Interface mutations in a minibinder against dynactin subunit 5

The target is Caenorhabditis dynactin subunit 5, part of the dynactin complex that works with the motor dynein. The site combines a helix near its C terminus, the loop leading into that helix, neighbouring strands and the N-terminal tail. All structures are predicted, and every outcome is inferred from them rather than measured.

Target sequence: MDLPIVYYDETEWAKTHTGNKVNKKHAIAGTQNILIAGKTIIEEGVTIRGDLATVKIGKYCVLKSRCNIRPCMKIFSKKPTMCNVMIGDYVFIEEECVVNAAQIYAFVHLGARAVLGNGCVIRECSRVLPDTVVPADALFPPYSTIGGNPAQVVGTEPRCTENLMMEAITMYYDNFVPKQRAIA

Starting binder, 71 residues: MKKKYSKKEKKAIIKLYYKLYEAIEELAEKGLISKKEMKIARKRLRKLFRSLFGVNILYLLLNDYYFSDYQ

Backbone model:
Amino acid sequence: MDLPIVYYDETEWAKTHTGNKVNKKHAIAGTQNILIAGKTIIEEGVTIRGDLATVKIGKYCVLKSRCNIRPCMKIFSKKPTMCNVMIGDYVFIEEECVVNAAQIYAFVHLGARAVLGNGCVIRECSRVLPDTVVPADALFPPYSTIGGNPAQVVGTEPRCTENLMMEAITMYYDNFVPKQRAIA
Amino acid sequence: MKKKYSKKEKKAIIKLYYKLYEAIEELAEKGLISKKEMKIARKRLRKLFRSLFGVNILYLLLNDYYFSDYQ
């Protein structure tokens, strides 16, 4: 078994028509402004502030427990504007991340307790190490290993990251299955 | 857990996996193996690393105990 099978209780989890598996204990606000492409897992305690701006999340994403997805405010020509949040496909976000980023590209892994500052951009196939604090408006190249406080590029992710992330997260999703009830 | 690897050893195991994975990709890119053969080789590579090191590489990639201990 390459990844463990995780059994979830259907009384605590909802499955959407597009295959999203969402824990019922979440703080998702402004659902009309939250677009999730499908086959995405959202664990308990996740906050998504769709009431502040549009939040778009791709397919095959994993938002681990207590992550906070919050659109940031930016001033354009002296006018405050809430910025939309764009999260690509195959993004894996570990526990307790704080996401004030403008954009997270596809095939990104965020380590536990990472803090993505207002308006920053994380390019494709990048890995943000645990406990990293990314400054506001920071932009890093694709295939970056990002660490520290303040964050900087500390390495390079391998060329095969796209395929590795796709394989791993697809299997993770396929192995996240409902628990068979003994009394039904 | 049969064997606990140090942070340095886990990093080396992951880097070796990446190199072999990329070699398989290169063979497919050059047309020396088909896409189907590439997928089979990747699956066999995962099984080999489980046999040799007692670890699930995909699990380490997603949960990455090596990176969680980084300071």

In the starting model, binder helix 1 lays Y17, Y18 and Y21 against target L164, while its E22, E25 and E29 surround target R159. Helix 2 offers R46 and R50 to target D2. Helix 3 sets L58 and L62 on a hydrophobic patch around target A168, and the following loop reaches target R127 and L129. Each round mutates the running best, initially this design.

Round 1 introduces Y18E/E22W/E25Y/R50W, and predicted engagement with the target fades sharply. The mutations put a charge where Y18 lay against target P158, C160 and L164, and replace the charged partners of target R159 and D2 with bulky rings. No reliable pose emerges, and the effects cannot be separated.

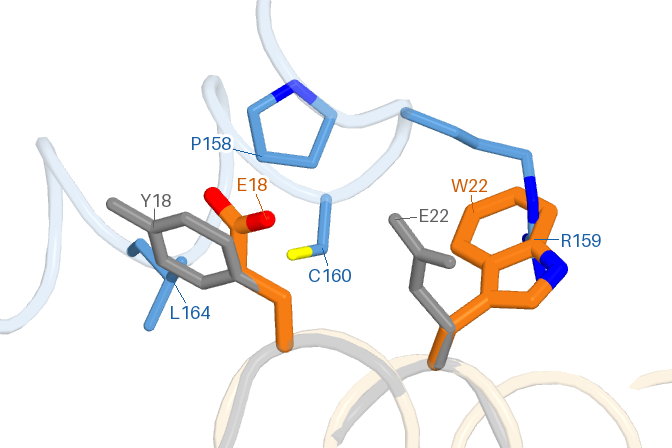
Y18E and E22W, overlaid on the earlier pose, near target P158, R159, C160 and L164, with old side chains gray, new ones orange and target residues blue. In every panel, a dashed line is a polar contact in that particular model; a bond that most other predictions lack is treated as absent in the text.

Round 2 tests Y21R in helix 1, and predicted affinity decreases relative to the running best. Arginine turns the hydrogen bond to target E167 into a salt bridge but no longer rests against target N163. The added charge apparently does not compensate for the fit of the ring.

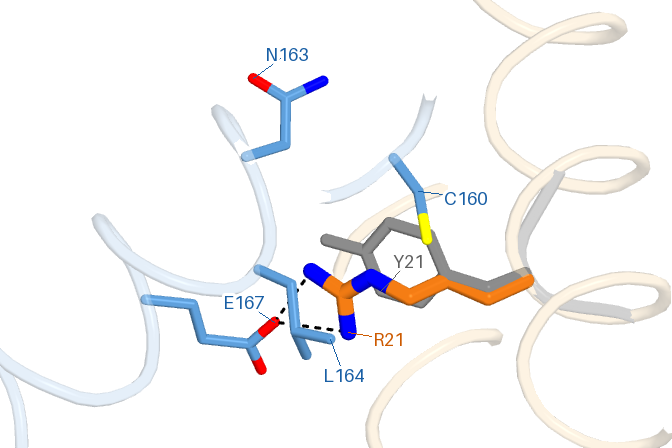
Y21R beside target C160, N163, L164 and E167.

Carrying Q71N in round 3, the modelled complex appears about as stable as the running best. Neither amide at the binder's C terminus holds a steady contact, which probably explains the tolerance. The mutation is not kept.

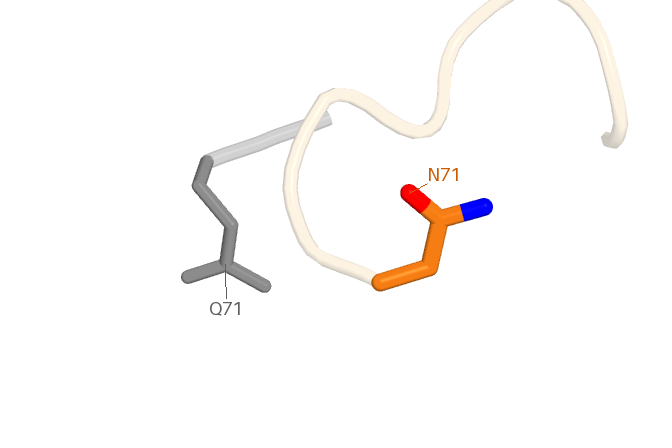
Q71N, with no target residue close enough to draw.

In round 4, Y18N/E25P/E29D/F67M seems to hurt predicted binding badly. Rings that touched target L164 and R127 are removed, both salt-bridge partners of target R159 are altered, and proline may distort helix 1. The binder cannot be placed with confidence, so these remain possible causes.

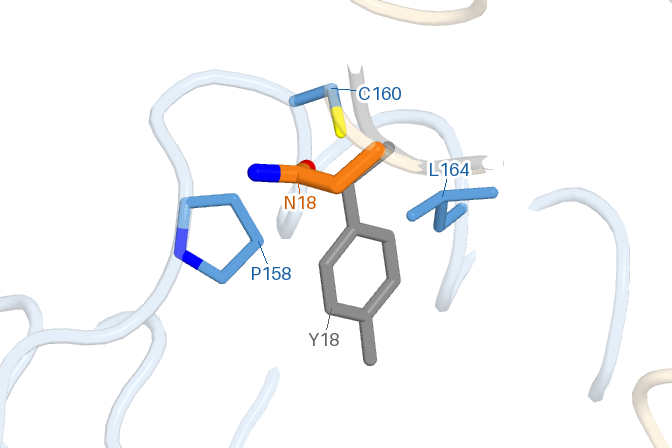
Y18N, overlaid on the earlier pose, near target P158, C160 and L164.

Round 5 brings E25A/R46A/R50K/L61F, predicted to be looser than the running best. The salt bridges from these positions to target R159, D2 and E167 disappear. F61 reaches target M165 but loses the backbone hydrogen bond to target R127, and the pose shifts. New packing, including that of binder Y65, seems insufficient to replace the polar contacts.

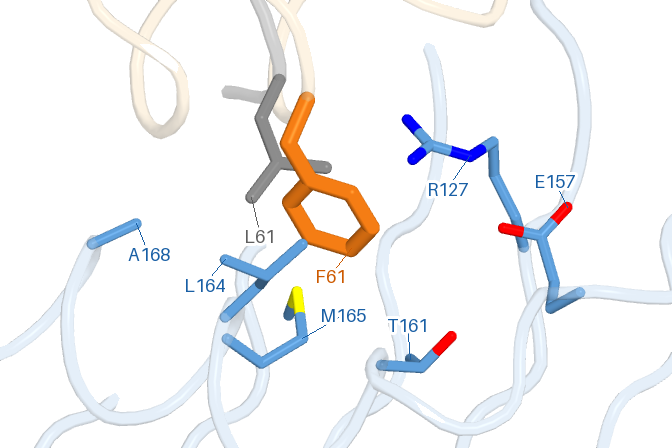
L61F among target R127, L164, M165 and A168.

Following F67Q in round 6, the complex is computed to be about equally stable. Glutamine gives up the ring's contact with target R127, suggesting that this loop contact contributes little. The starting design remains the running best.

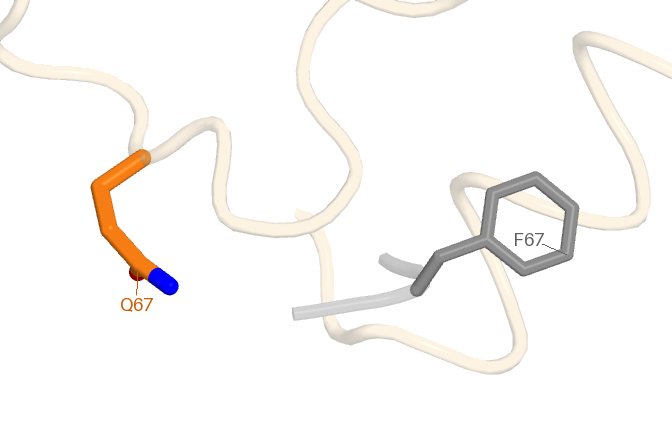
F67Q, with no target residue near enough to show.

With Y17I/Y21K/E25Y/F67E in round 7, modelled engagement falls steeply and no dependable pose is found. Binder Y17 and Y21 had covered target L164, and E25 had paired with target R159. Disturbing both the nonpolar and the charged contacts of helix 1 may be too costly.

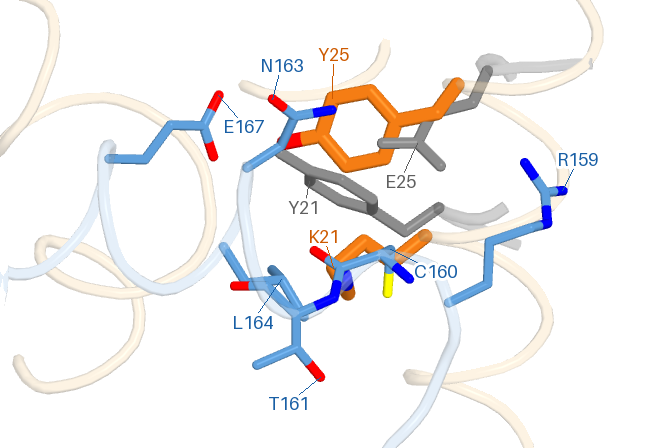
Y21K and E25Y, overlaid on the earlier pose, near target R159, C160, N163, L164 and E167.

Round 8 applies L58D/Y59D/L61I/F67D, and predicted affinity drops far below that of the running best. Binder L58 had nestled among target L3, A168 and M171, where a carboxylate would be costly to bury. That is a plausible cause, but the pose is uncertain and no mutation is isolated.

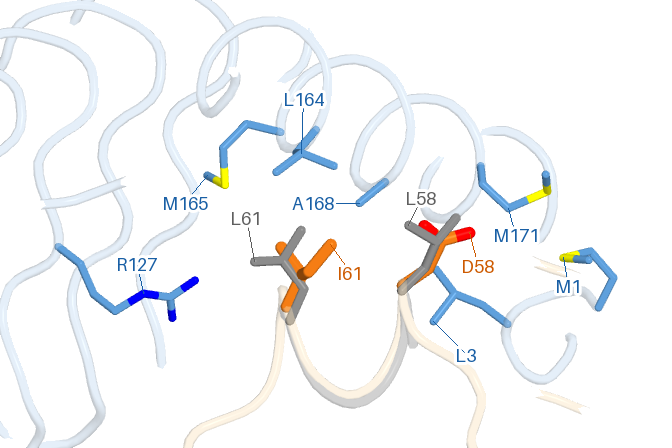
L58D and L61I with target L3, R127, L164, A168 and M171.

Carrying E22F/Y59F/L62F/D64V in round 9, the modelled complex appears far less stable than the running best and has no well-defined pose. The acids that hydrogen-bonded to the target R159–C160 backbone and paired with target R127 become nonpolar. Phenylalanine may also crowd the space that binder L62 filled among target F92, A168 and Y172.

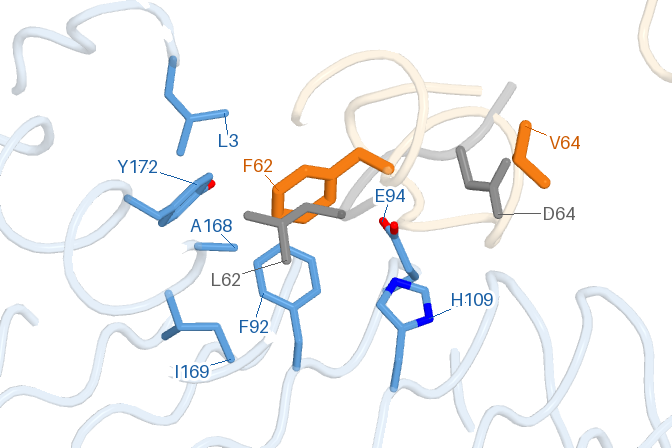
L62F and D64V, overlaid on the earlier pose, near target F92, E94, H109, A168 and Y172.

In round 10, E22N seems to hurt predicted binding. Asparagine still touches target C160 but loses the hydrogen bonds to the backbone of target R159 and C160. The reach and charge of glutamate probably suit this spot, since the start of a helix typically exposes backbone NH groups.

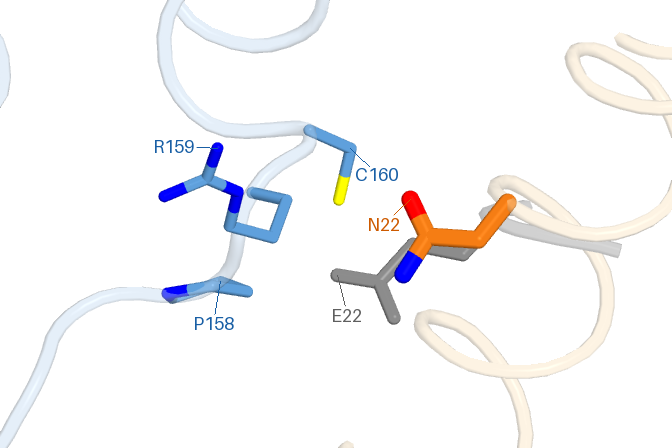
E22N beside target P158, R159 and C160.

Round 11 examines N56Q, in the loop before helix 3, and the prediction is looser than the running best. Both amides lie against target D2, and binder R50 even gains a hydrogen bond to the target M1 backbone. The contacts do not explain the decline.

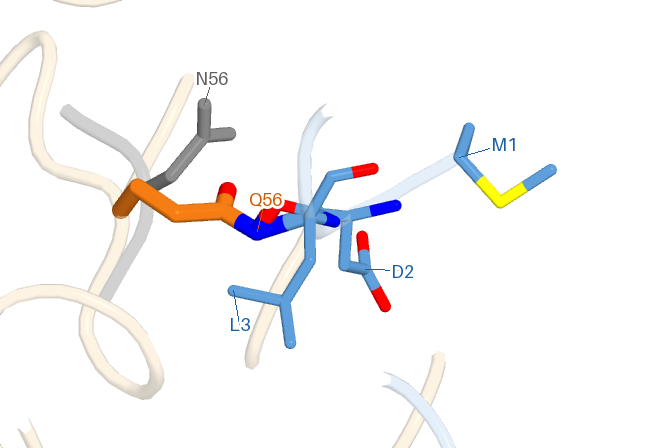
N56Q beside target M1, D2 and L3.

Following L58I in round 12, the predicted complex is about equally stable. Isoleucine retains target L3 and A168 but loses M171, while binder E22 gains a salt bridge to target R159. This hydrophobic position seems to tolerate a change in branching, though the mutation is not carried forward.

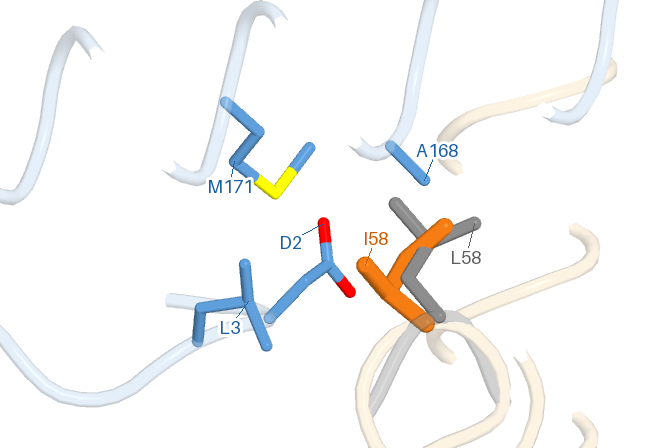
L58I among target D2, L3, A168 and M171.

In round 13, the Y21L/E22G/R50Y/S68M variant's predicted engagement fades. Leucine keeps target C160 and L164 but loses N163 and E167, and glycine forfeits all the steady contacts of binder E22. Y50 trades the salt bridge with target D2 for packing against target M1, and M68 finds no steady partner. The losses in helix 1 echo rounds 2 and 10.

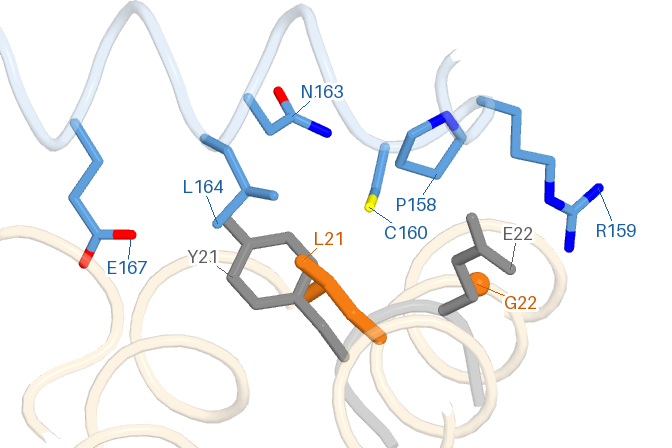
Y21L and E22G near target R159, C160, N163, L164 and E167.

Round 14 introduces E26D/R50Y/F67Y/Q71N, and predicted affinity increases, making this variant the running best. D26 forms a salt bridge with target R159, which E26 only grazed. Position 50 again moves from target D2 to M1, the ring at 67 moves from target R127 to L129, and N71 brushes target P130 and D131. Elsewhere, binder E22 and K43 gain salt bridges to target R159 and D2, respectively, and R46 gains a backbone hydrogen bond with target M1. No single mutation can be credited, although Q71N alone made little difference.

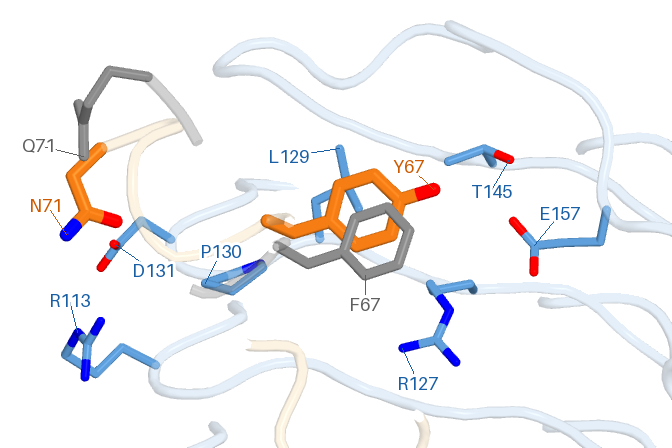
F67Y and Q71N near target R127, L129, P130 and D131.

Carrying D64N in round 15, the modelled complex appears about as stable as the running best, which is retained. Asparagine stays against target P130 but loses the salt bridge to target R127 and the hydrogen bond to target H109. Relief of repulsion from nearby target E94 may offset those losses.

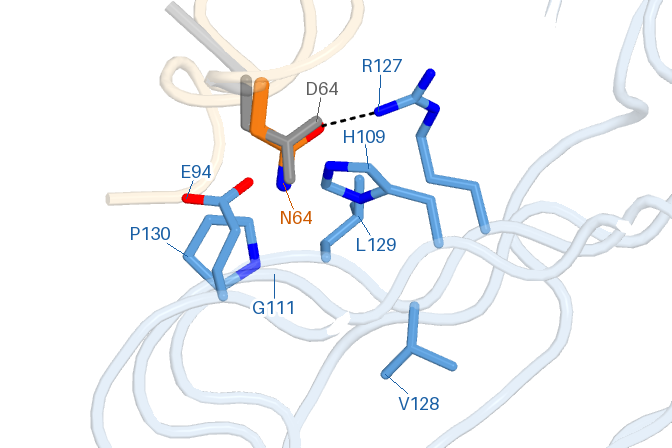
D64N among target E94, H109, R127 and P130.

In round 16, L61I in helix 3 seems to help predicted binding, and it joins the running best. The backbone hydrogen bond to target R127 persists, but packing against target L164 is lost, as is that of binder L62 against target Y172. These contacts do not account for the gain. The same mutation appeared in round 8, showing that an unfavorable combination can conceal a useful member.

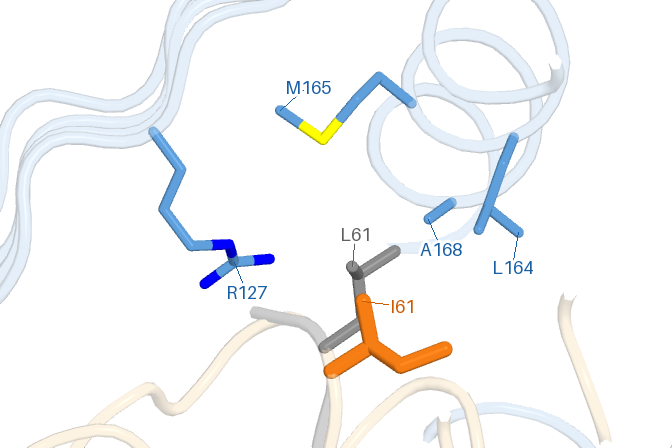
L61I beside target R127, L164, M165 and A168.

Round 17 brings D26S/R42P/R46L/Y50L, predicted to be far looser than the running best. S26 drops the salt bridge to target R159, L46 touches target L164 instead of pairing with target D2 and E167, and L50 releases target M1. The pose shifts, and proline may additionally disrupt helix 2.

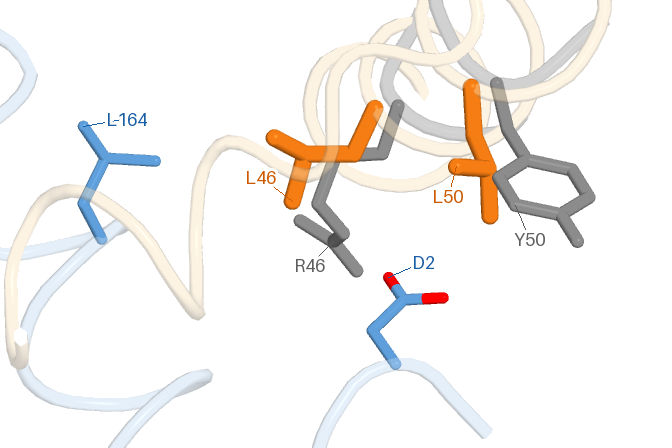
R46L and Y50L near target D2 and L164, with the old binder overlaid on the new pose.

Following K43V/R46M/D64E/N71Y in round 18, the complex is computed to be much less stable. Positions 43 and 46 lose their salt bridges, E64 leaves target H109, G111 and P130, and Y71 only skims target P130. Binder M46 finds target M171 and R42 takes up target E167, apparently without making up the loss. As in rounds 5 and 17, removal of R46 accompanies a decline, though it is never tested alone.

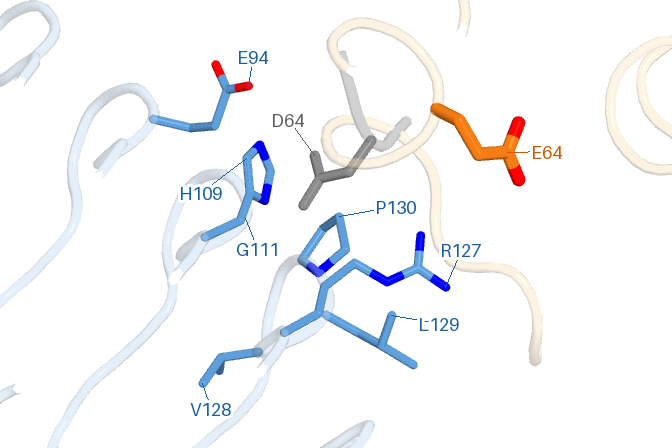
D64E among target E94, H109, G111, R127 and P130.

The best design overall is that of round 16, which carries E26D/R50Y/L61I/F67Y/Q71N. It is predicted to bind far better than the starting design, with a confidently modelled interface.

Final binder: MKKKYSKKEKKAIIKLYYKLYEAIEDLAEKGLISKKEMKIARKRLRKLFYSLFGVNILYLILNDYYYSDYN

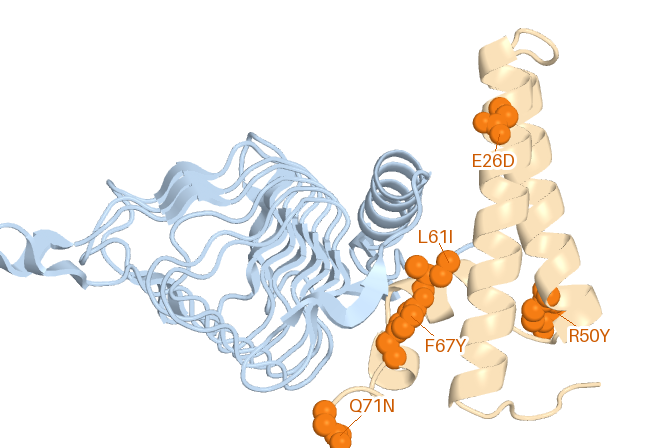
The whole final complex, with the target pale blue, the binder pale orange and side chains that differ from the start as orange spheres.

The predictions favor a binder whose helix 1 presents aromatic rings to target C160 and L164 and acids around target R159. Single mutations support tyrosine at 21, which both packs and hydrogen-bonds, and glutamate at 22, which reaches the target backbone. Support for binder Y18, E25 and D26 comes only from combined mutations. The same holds in helix 2, where the favored arrangement has basic K43 and R46 facing target D2, R46 also reaching target E167, and Y50 lying on target M1.

In helix 3, the predictions favor aliphatic side chains: leucine or isoleucine at 58 and leucine at 62 for the patch around target L3, F92 and A168, and isoleucine at 61. Asparagine is preferred to glutamine at 56, whereas loop positions 64, 67 and 71 each tolerate the amide tested there. The predictions argue against combinations that strip the charged partners of target R159, D2 and E167, put charges on the hydrophobic face, or place proline within the binder's helices.